The starting design was a 63-residue minibinder, two helices joined by a loop, modelled against a mostly helical stretch of an ISLre2 family transposase from Bacillaceae.

Target sequence (possibly a single domain): MNIQQHLTTNSLTWKEIELDLFRALQNAFTELFTALLEDIDRQLAETRDKRRYHLKDKRRTTIQTLFGEVTFERNYYLDREQNRYTFCLIPFSV

Starting binder: NFTMEDFNREFKELKKGIKDYPEEFYRKNGIEYSKRARRKIKRSIKKLERELRKIVKKIIALQ

The predicted pose of the binder on its target:
Amino acid sequence: MNIQQHLTTNSLTWKEIELDLFRALQNAFTELFTALLEDIDRQLAETRDKRRYHLKDKRRTTIQTLFGEVTFERNYYLDREQNRYTFCLIPFSV
Amino acid sequence: NFTMEDFNREFKELKKGIKDYPEEFYRKNGIEYSKRARRKIKRSIKKLERELRKIVKKIIALQ
Repeated sequence: MNIQQHLTTNSLTWKEIELDLFRALQNAFTELFTALLEDIDRQLAETRDKRRYHLKDKRRTTIQTLFGEVTFERNYYLDREQNRYTFCLIPFSV
Repeated sequence: NFTMEDFNREFKELKKGIKDYPEEFYRKNGIEYSKRARRKIKRSIKKLERELRKIVKKIIALQ
């Protein structure tokens, strides 16, 4: 076995393993966090004051997390008391 | 040398952490942790385990 080939191959393989591990963990987190956010948004839609908050649309939202970008859909409402549009799900205030 | 037995031990702890995080998140926000969300998280954990086992097999082969 060529010593230079062994060291070079070993180094590339360990780097690939590191990237594969990071990607697997990143994907798992984003899937979990998206599922949590969308489940909370669904519950907020069910429990909201329906006389005040009228459903208008769904909007795609992207937030930055420690594990990368997370994109999810959330409901967009007309707030009839304030006569302005709003979300009920605010990730850092829910 | 790192073994599959080492992985099983470490993944058991990781799995517990992943399951505990949603419990705390829902509790802090006063929102019910739904059966639907639990099921989705369980499936994601199984998917993660399969991906990590592939990586661990590569590590063991390099030893």

The binder's second helix ran along the target, laying I41, L48, I55, I59 and L62 on a largely hydrophobic strip from target L32 back to target T13. Its first helix set Y21, P22, F25 and Y26 around target L36 and I40, while the loop hydrogen-bonded to target D39 and Q43. However plausible they look, the structures and binding effects here were all computed, not measured. Below, residues belong to the binder unless marked as the target's, and each round is compared with the template, meaning the best design up to that point.

Round 1 combined S34F and K40R, and the modelled interface deteriorated sharply. S34 in the loop had hydrogen-bonded to target D39, and K40 in the second helix had rested on target A35. The variant could not be placed reliably, so its contacts are unknown. Phenylalanine cannot replace a serine's side-chain hydrogen bond, but either substitution could have been responsible.

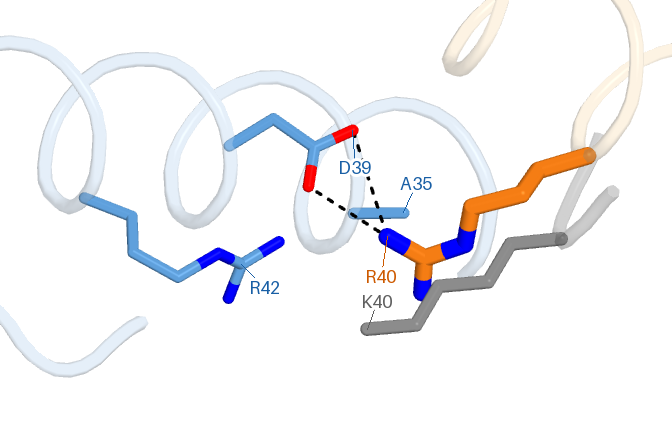
K40R near target A35, D39 and R42, with the old side chain in gray, the new one in orange and target residues in blue. In every panel, a dashed line is a polar contact in that particular model; a bond that most other predictions lack is treated as absent in the text.

Round 2, I18M with I55L, left predicted binding about the same. In the first helix, methionine settled against target L32, which I18 had only grazed. Leucine at 55 kept isoleucine's contacts with target D20 and L21. Some packing appeared elsewhere, but K58 lost its salt bridge to target D20, so gains and losses may have cancelled. Neither substitution was kept.

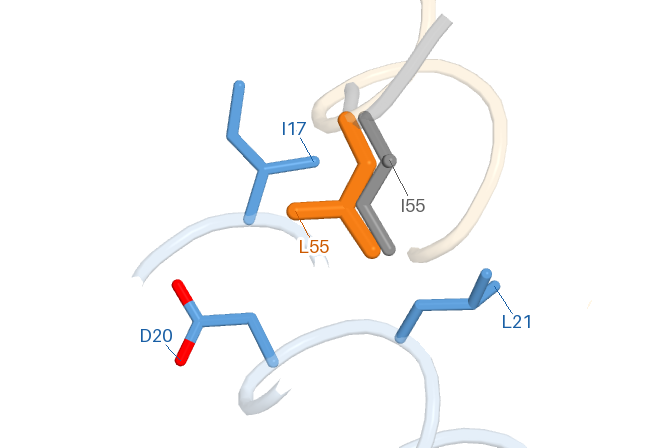
I55L beside target I17, D20 and L21.

In round 3, Y21F and I41K were together computed to be neutral, and the template stayed. The ring at 21 shifted from target L36 to L32, and lysine at 41 still lay against target L32. Lysine's long hydrocarbon stem can partly stand in for a hydrophobic residue, although a cost there might also have been hidden by a benefit at 21.

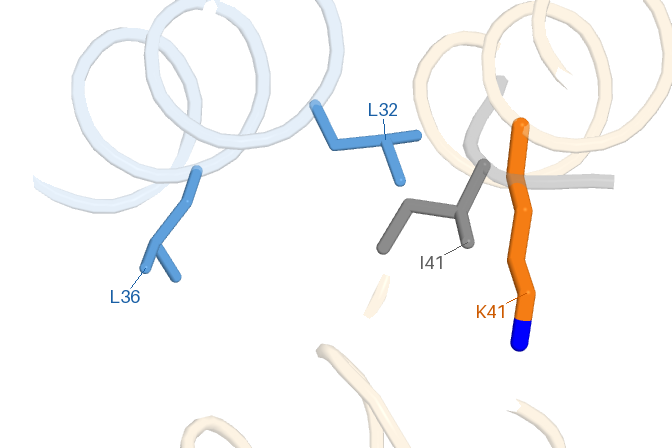
I41K with target L32 and L36.

Round 4 paired Y21F with N29M, and the modelled interface improved. F21 lay on target L36, as the tyrosine had, and position 29, late in the first helix, had no consistent target contact before or after. The contacts therefore don't explain the gain. Shedding a hydroxyl beside a hydrophobic patch could help, but neither substitution was tested alone. Both went into the template.

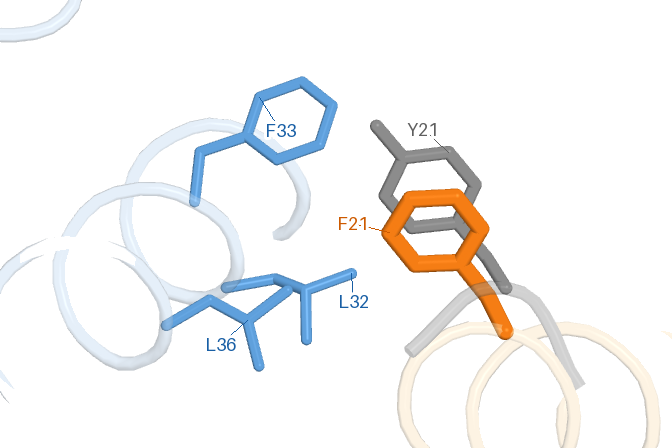
Y21F among target L32, F33 and L36.

With I41Q and I55H, the round 5 variant was expected to be a much weaker binder. These second-helix isoleucines had covered target L32 and target D20 and L21, respectively, and no dependable binding geometry emerged without them. Putting polar groups at separate points along the hydrophobic face probably undermined its packing.

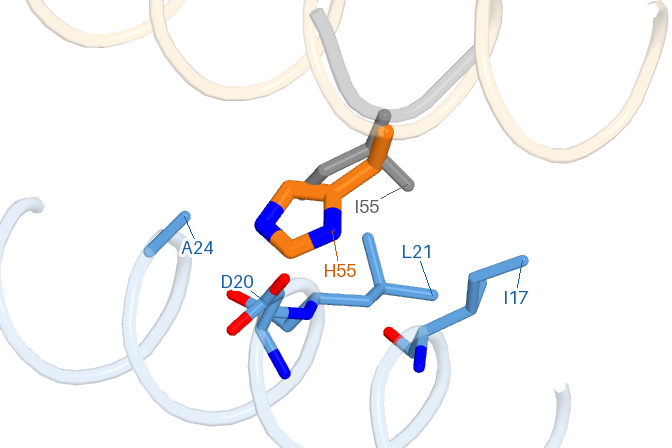
I55H, with the variant overlaid on the earlier design's pose, near target I17, D20, L21 and A24.

Round 6 tried I41V alone, which was computed to be favorable. Valine, one carbon smaller but still branched and hydrophobic, kept the contact with target L32. In the loop, I31 now reached target L44, while S44 gave up a hydrogen bond to target E31. The smaller side chain may have let the binder seat a little differently. V41 was carried forward.

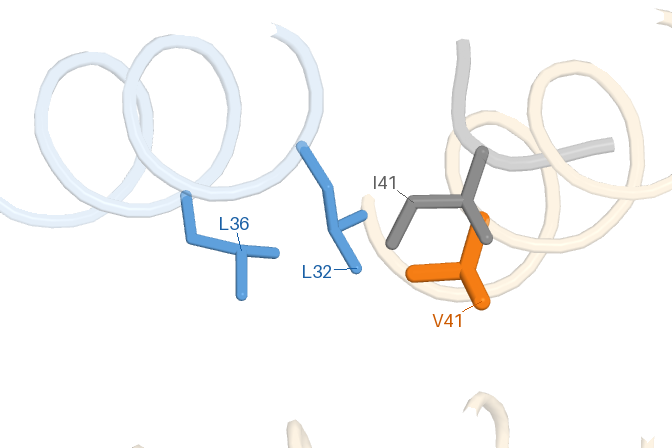
I41V next to target L32 and L36.

Round 7 introduced F21Y and Y26F, and the modelled interface deteriorated badly. F21 had been touching target F33 and L36, whereas tyrosine found no lasting contact. F26 stayed on target L36 and I40 but lacked the hydrogen bond to target D39. Other packing went too, including a contact M29 had by then formed with target I40. A hydroxyl seems useful at 26 and unwelcome at 21, though the two effects were not separated.

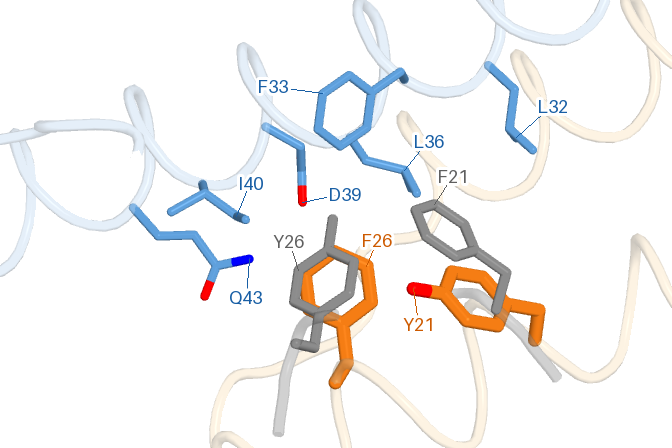
Y26F and F21Y with target L32, F33, L36, D39, I40 and Q43.

V41N and L48Y, in round 8, were computed to be strongly unfavorable. Asparagine remained against target L32, putting a polar amide on a hydrophobic side chain. Midway along the second helix, L48 had fitted over target A24, L25 and A28. Tyrosine kept only target A28 of these and turned to hydrogen-bond with target E31, which apparently could not make up for the pair's costs.

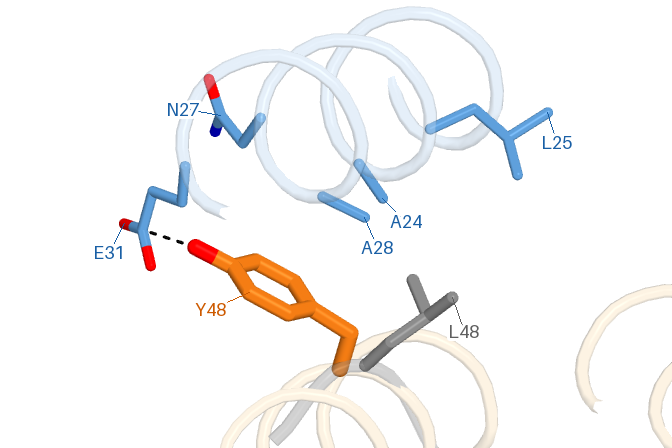
L48Y near target A24, L25, N27, A28 and E31.

Round 9 made R36A and L48M, giving what was expected to be a weaker binder. Early in the second helix, R36 had sat close to target R42, and alanine removed that like-charge pairing without making a contact of its own. Methionine held target A28 but let go of target A24 and L25. Since relieving repulsion should help, the lost packing is the likelier cause.

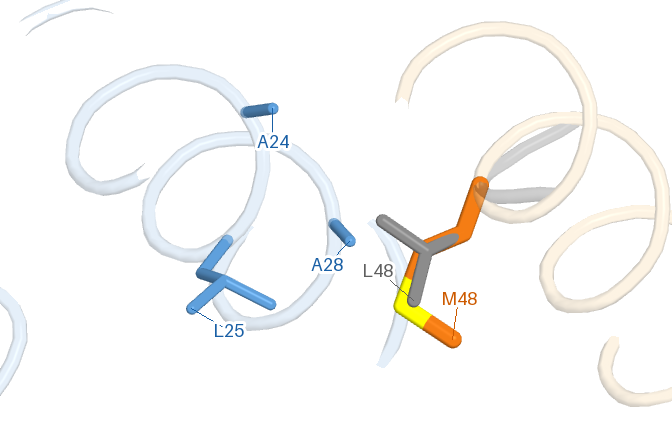
L48M against target A24, L25 and A28.

Round 10 brought S34N and L48F, with no appreciable change in the modelled interface. Position 34 only brushed the target with either side chain. Phenylalanine preserved leucine's contacts with target A24, L25 and A28, suggesting that the small alanines leave room for a nonpolar ring. The template was unchanged.

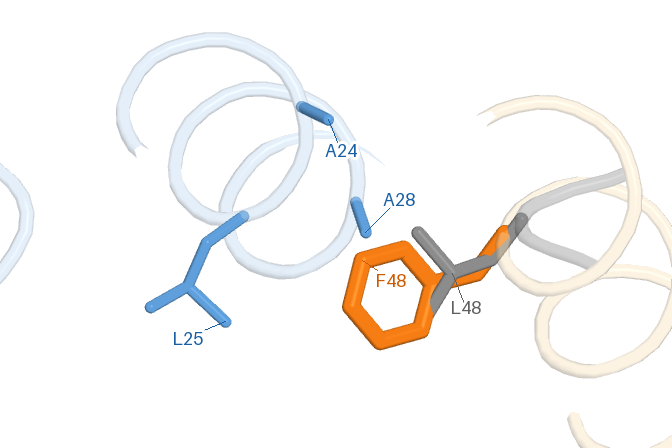
L48F over target A24, L25 and A28.

In round 11, F21V plus L48A made predicted binding far weaker. Valine did not maintain the ring's contacts with target F33 and L36, and alanine scarcely reached target A28. Both are hydrophobic, so the likely problem was insufficient reach, on one helix or both.

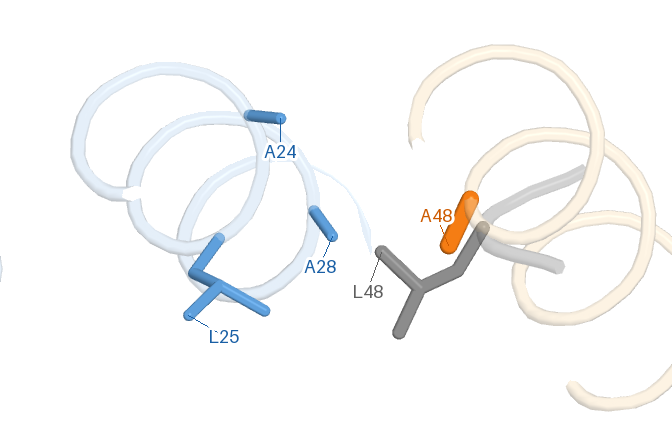
L48A facing target A24, L25 and A28.

Round 12 tested R36Y with L48R, and the pair was computed to be unfavorable. Tyrosine traded the like-charge pairing with target R42 for contact with target D39. Arginine at 48 lay on target A28 and hydrogen-bonded to its backbone, but left target A24 and L25. A charged group is plausibly a poor match for that nonpolar patch, even though L52 picked up target L25.

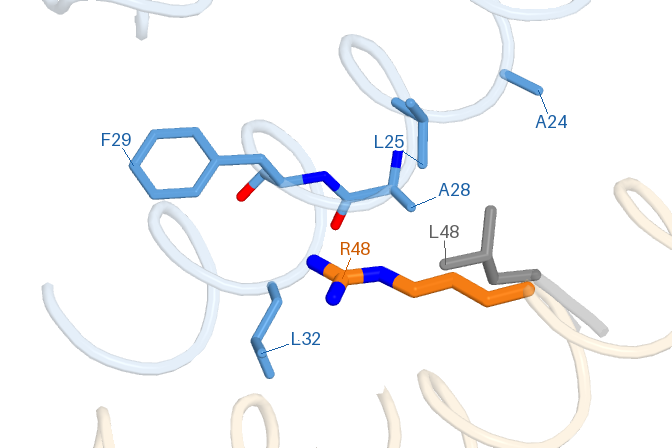
L48R with target A24, L25, A28, F29 and L32.

After F21I and L48I in round 13, the modelled interface deteriorated greatly. I21 had no persistent target contact, I48 touched only target A28, and V41 came away from target L32. Isoleucine is the same size as leucine but branches nearer the backbone, so shape may matter at 48. Losing the ring at 21 could also account for much of the decline.

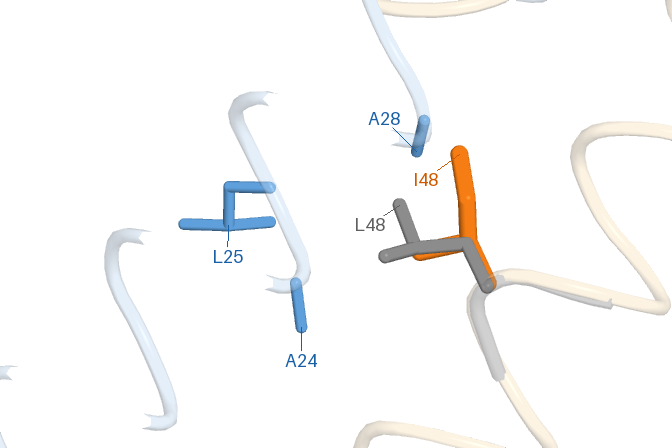
L48I beside target A24, L25 and A28.

Round 14, L14V and M29V in the first helix, was computed to make little difference. Position 14 had no regular contact with the target either way. Valine at 29 lost methionine's contact with target I40, which suggests that this contact was dispensable. The template kept L14 and M29.

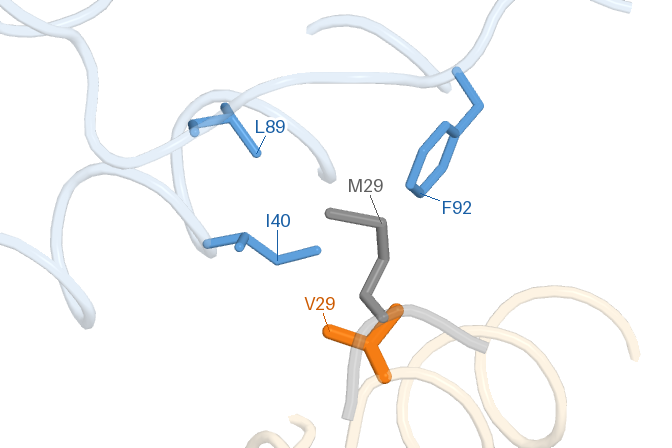
M29V near target I40, L89 and F92.

The round 15 variant, carrying R36E and A37D, was expected to be a far weaker binder. It gave no trustworthy pose from which to read contacts. Reversing the charge at 36 might look attractive beside target R42, but A37 had sat against target D39. New carboxylates so near that aspartate may have been repelled, especially at 37.

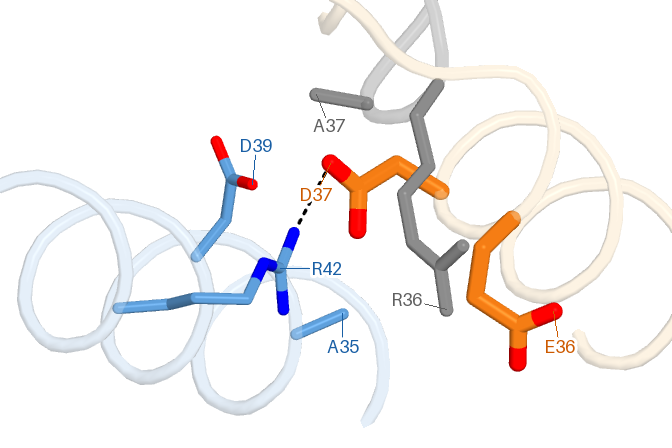
A37D and R36E with target A35, D39 and R42.

Round 16 changed the loop with I31V and E32P, and the modelled interface improved. Valine retained the contacts with target I40, Q43 and L44. Proline kept the backbone hydrogen bond to target Q43 and also nestled against that residue. Elsewhere, S44 met target L32 and F21 left target L36. Proline may have stiffened the loop in a useful shape, but the credit belongs to the pair, and both entered the template.

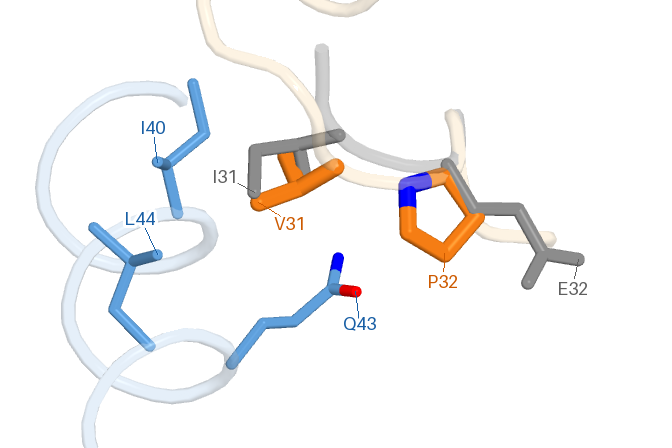
I31V and E32P alongside target I40, Q43 and L44.

A37Y and I59F, in round 17, left the expected binding essentially level. Where alanine had hardly met the target, tyrosine spread over target L32, A35 and L36 and hydrogen-bonded to the backbone of target L32. F59 covered target W14 and I17, as isoleucine had. However, V41 lost its contact and the K47 and K58 salt bridges disappeared, perhaps offsetting the new packing. Neither substitution was adopted.

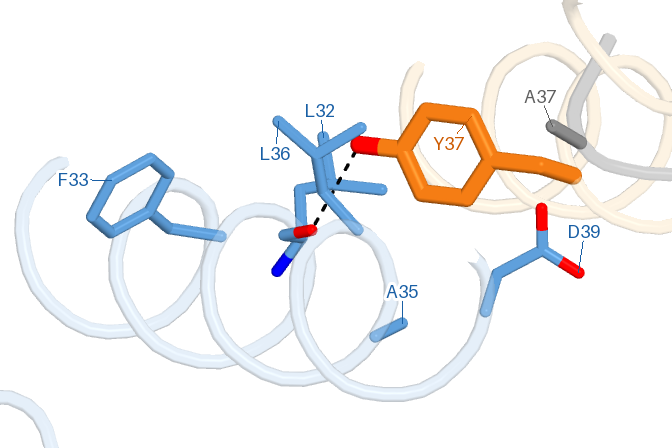
A37Y among target L32, F33, A35, L36 and D39.

Round 18 made P22E and P32Y, which were computed to be highly unfavorable. E22 still touched target L36, and Y32 kept both the packing and the backbone hydrogen bond with target Q43, so the local contacts explain little. Elsewhere some contacts formed, while V31 lost target L44 and S44 lost target L32. Removing the prolines may have loosened the backbone, or glutamate may have been poorly suited to a leucine neighbor.

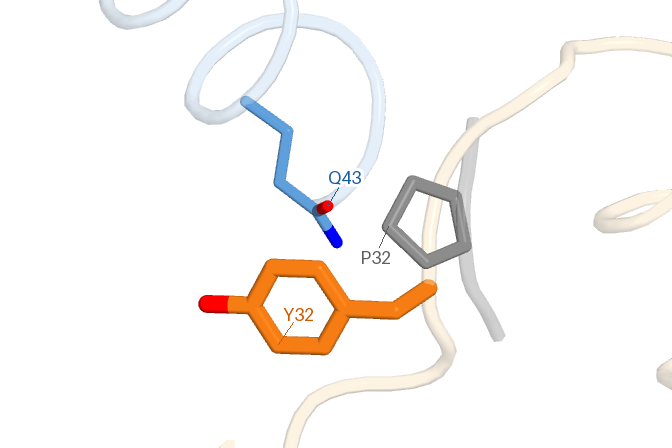
P32Y next to target Q43.

The best design overall was the round 16 template, which carried Y21F, N29M, I31V, E32P and I41V. Its interface was modelled with confidence, and it was expected to be a much stronger binder than the start.

Final binder: NFTMEDFNREFKELKKGIKDFPEEFYRKMGVPYSKRARRKVKRSIKKLERELRKIVKKIIALQ

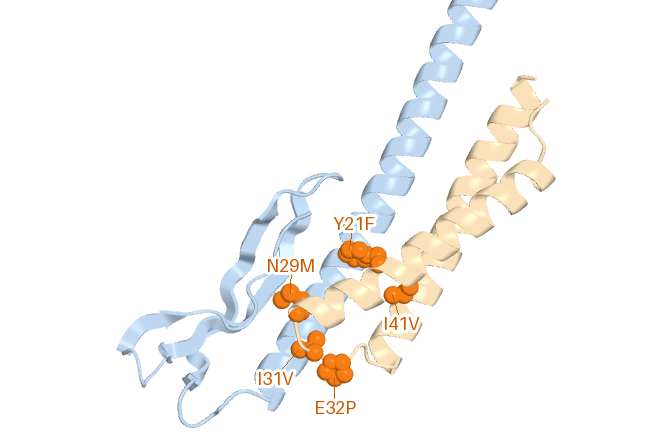
The whole final complex, with the target in pale blue, the binder in pale orange and the side chains that differ from the start as orange spheres.

For this target, the predictions favor a long hydrophobic face with a few polar anchors. On the first helix, that means phenylalanine at 21 against target F33, F25 over target F33, L37 and I40, and tyrosine at 26 to combine packing with a hydrogen bond to target D39. P22 is worth retaining, as is the loop pair V31 and P32 around target Q43.

On the second helix, the predictions prefer valine to isoleucine at 41, against target L32, the only preference isolated by a single substitution. They favor leucine or phenylalanine at 48 to span target A24, L25 and A28. Hydrophobic residues at 55, 59 and 62 cover the stretch around target W14, I17 and L21, while K47 and K58 pair with target E31 and D20.

The warnings all come from paired substitutions and are less certain. The predictions argue against tyrosine or beta-branched residues at 21, side chains at 48 that abandon target A24 and L25, amides at 41 and histidine at 55. They also disfavor acidic residues near target D39, S34F combined with K40R, and replacing both prolines. Extra contacts or a new hydrogen bond did not reliably improve predicted binding when existing interactions were lost along the way.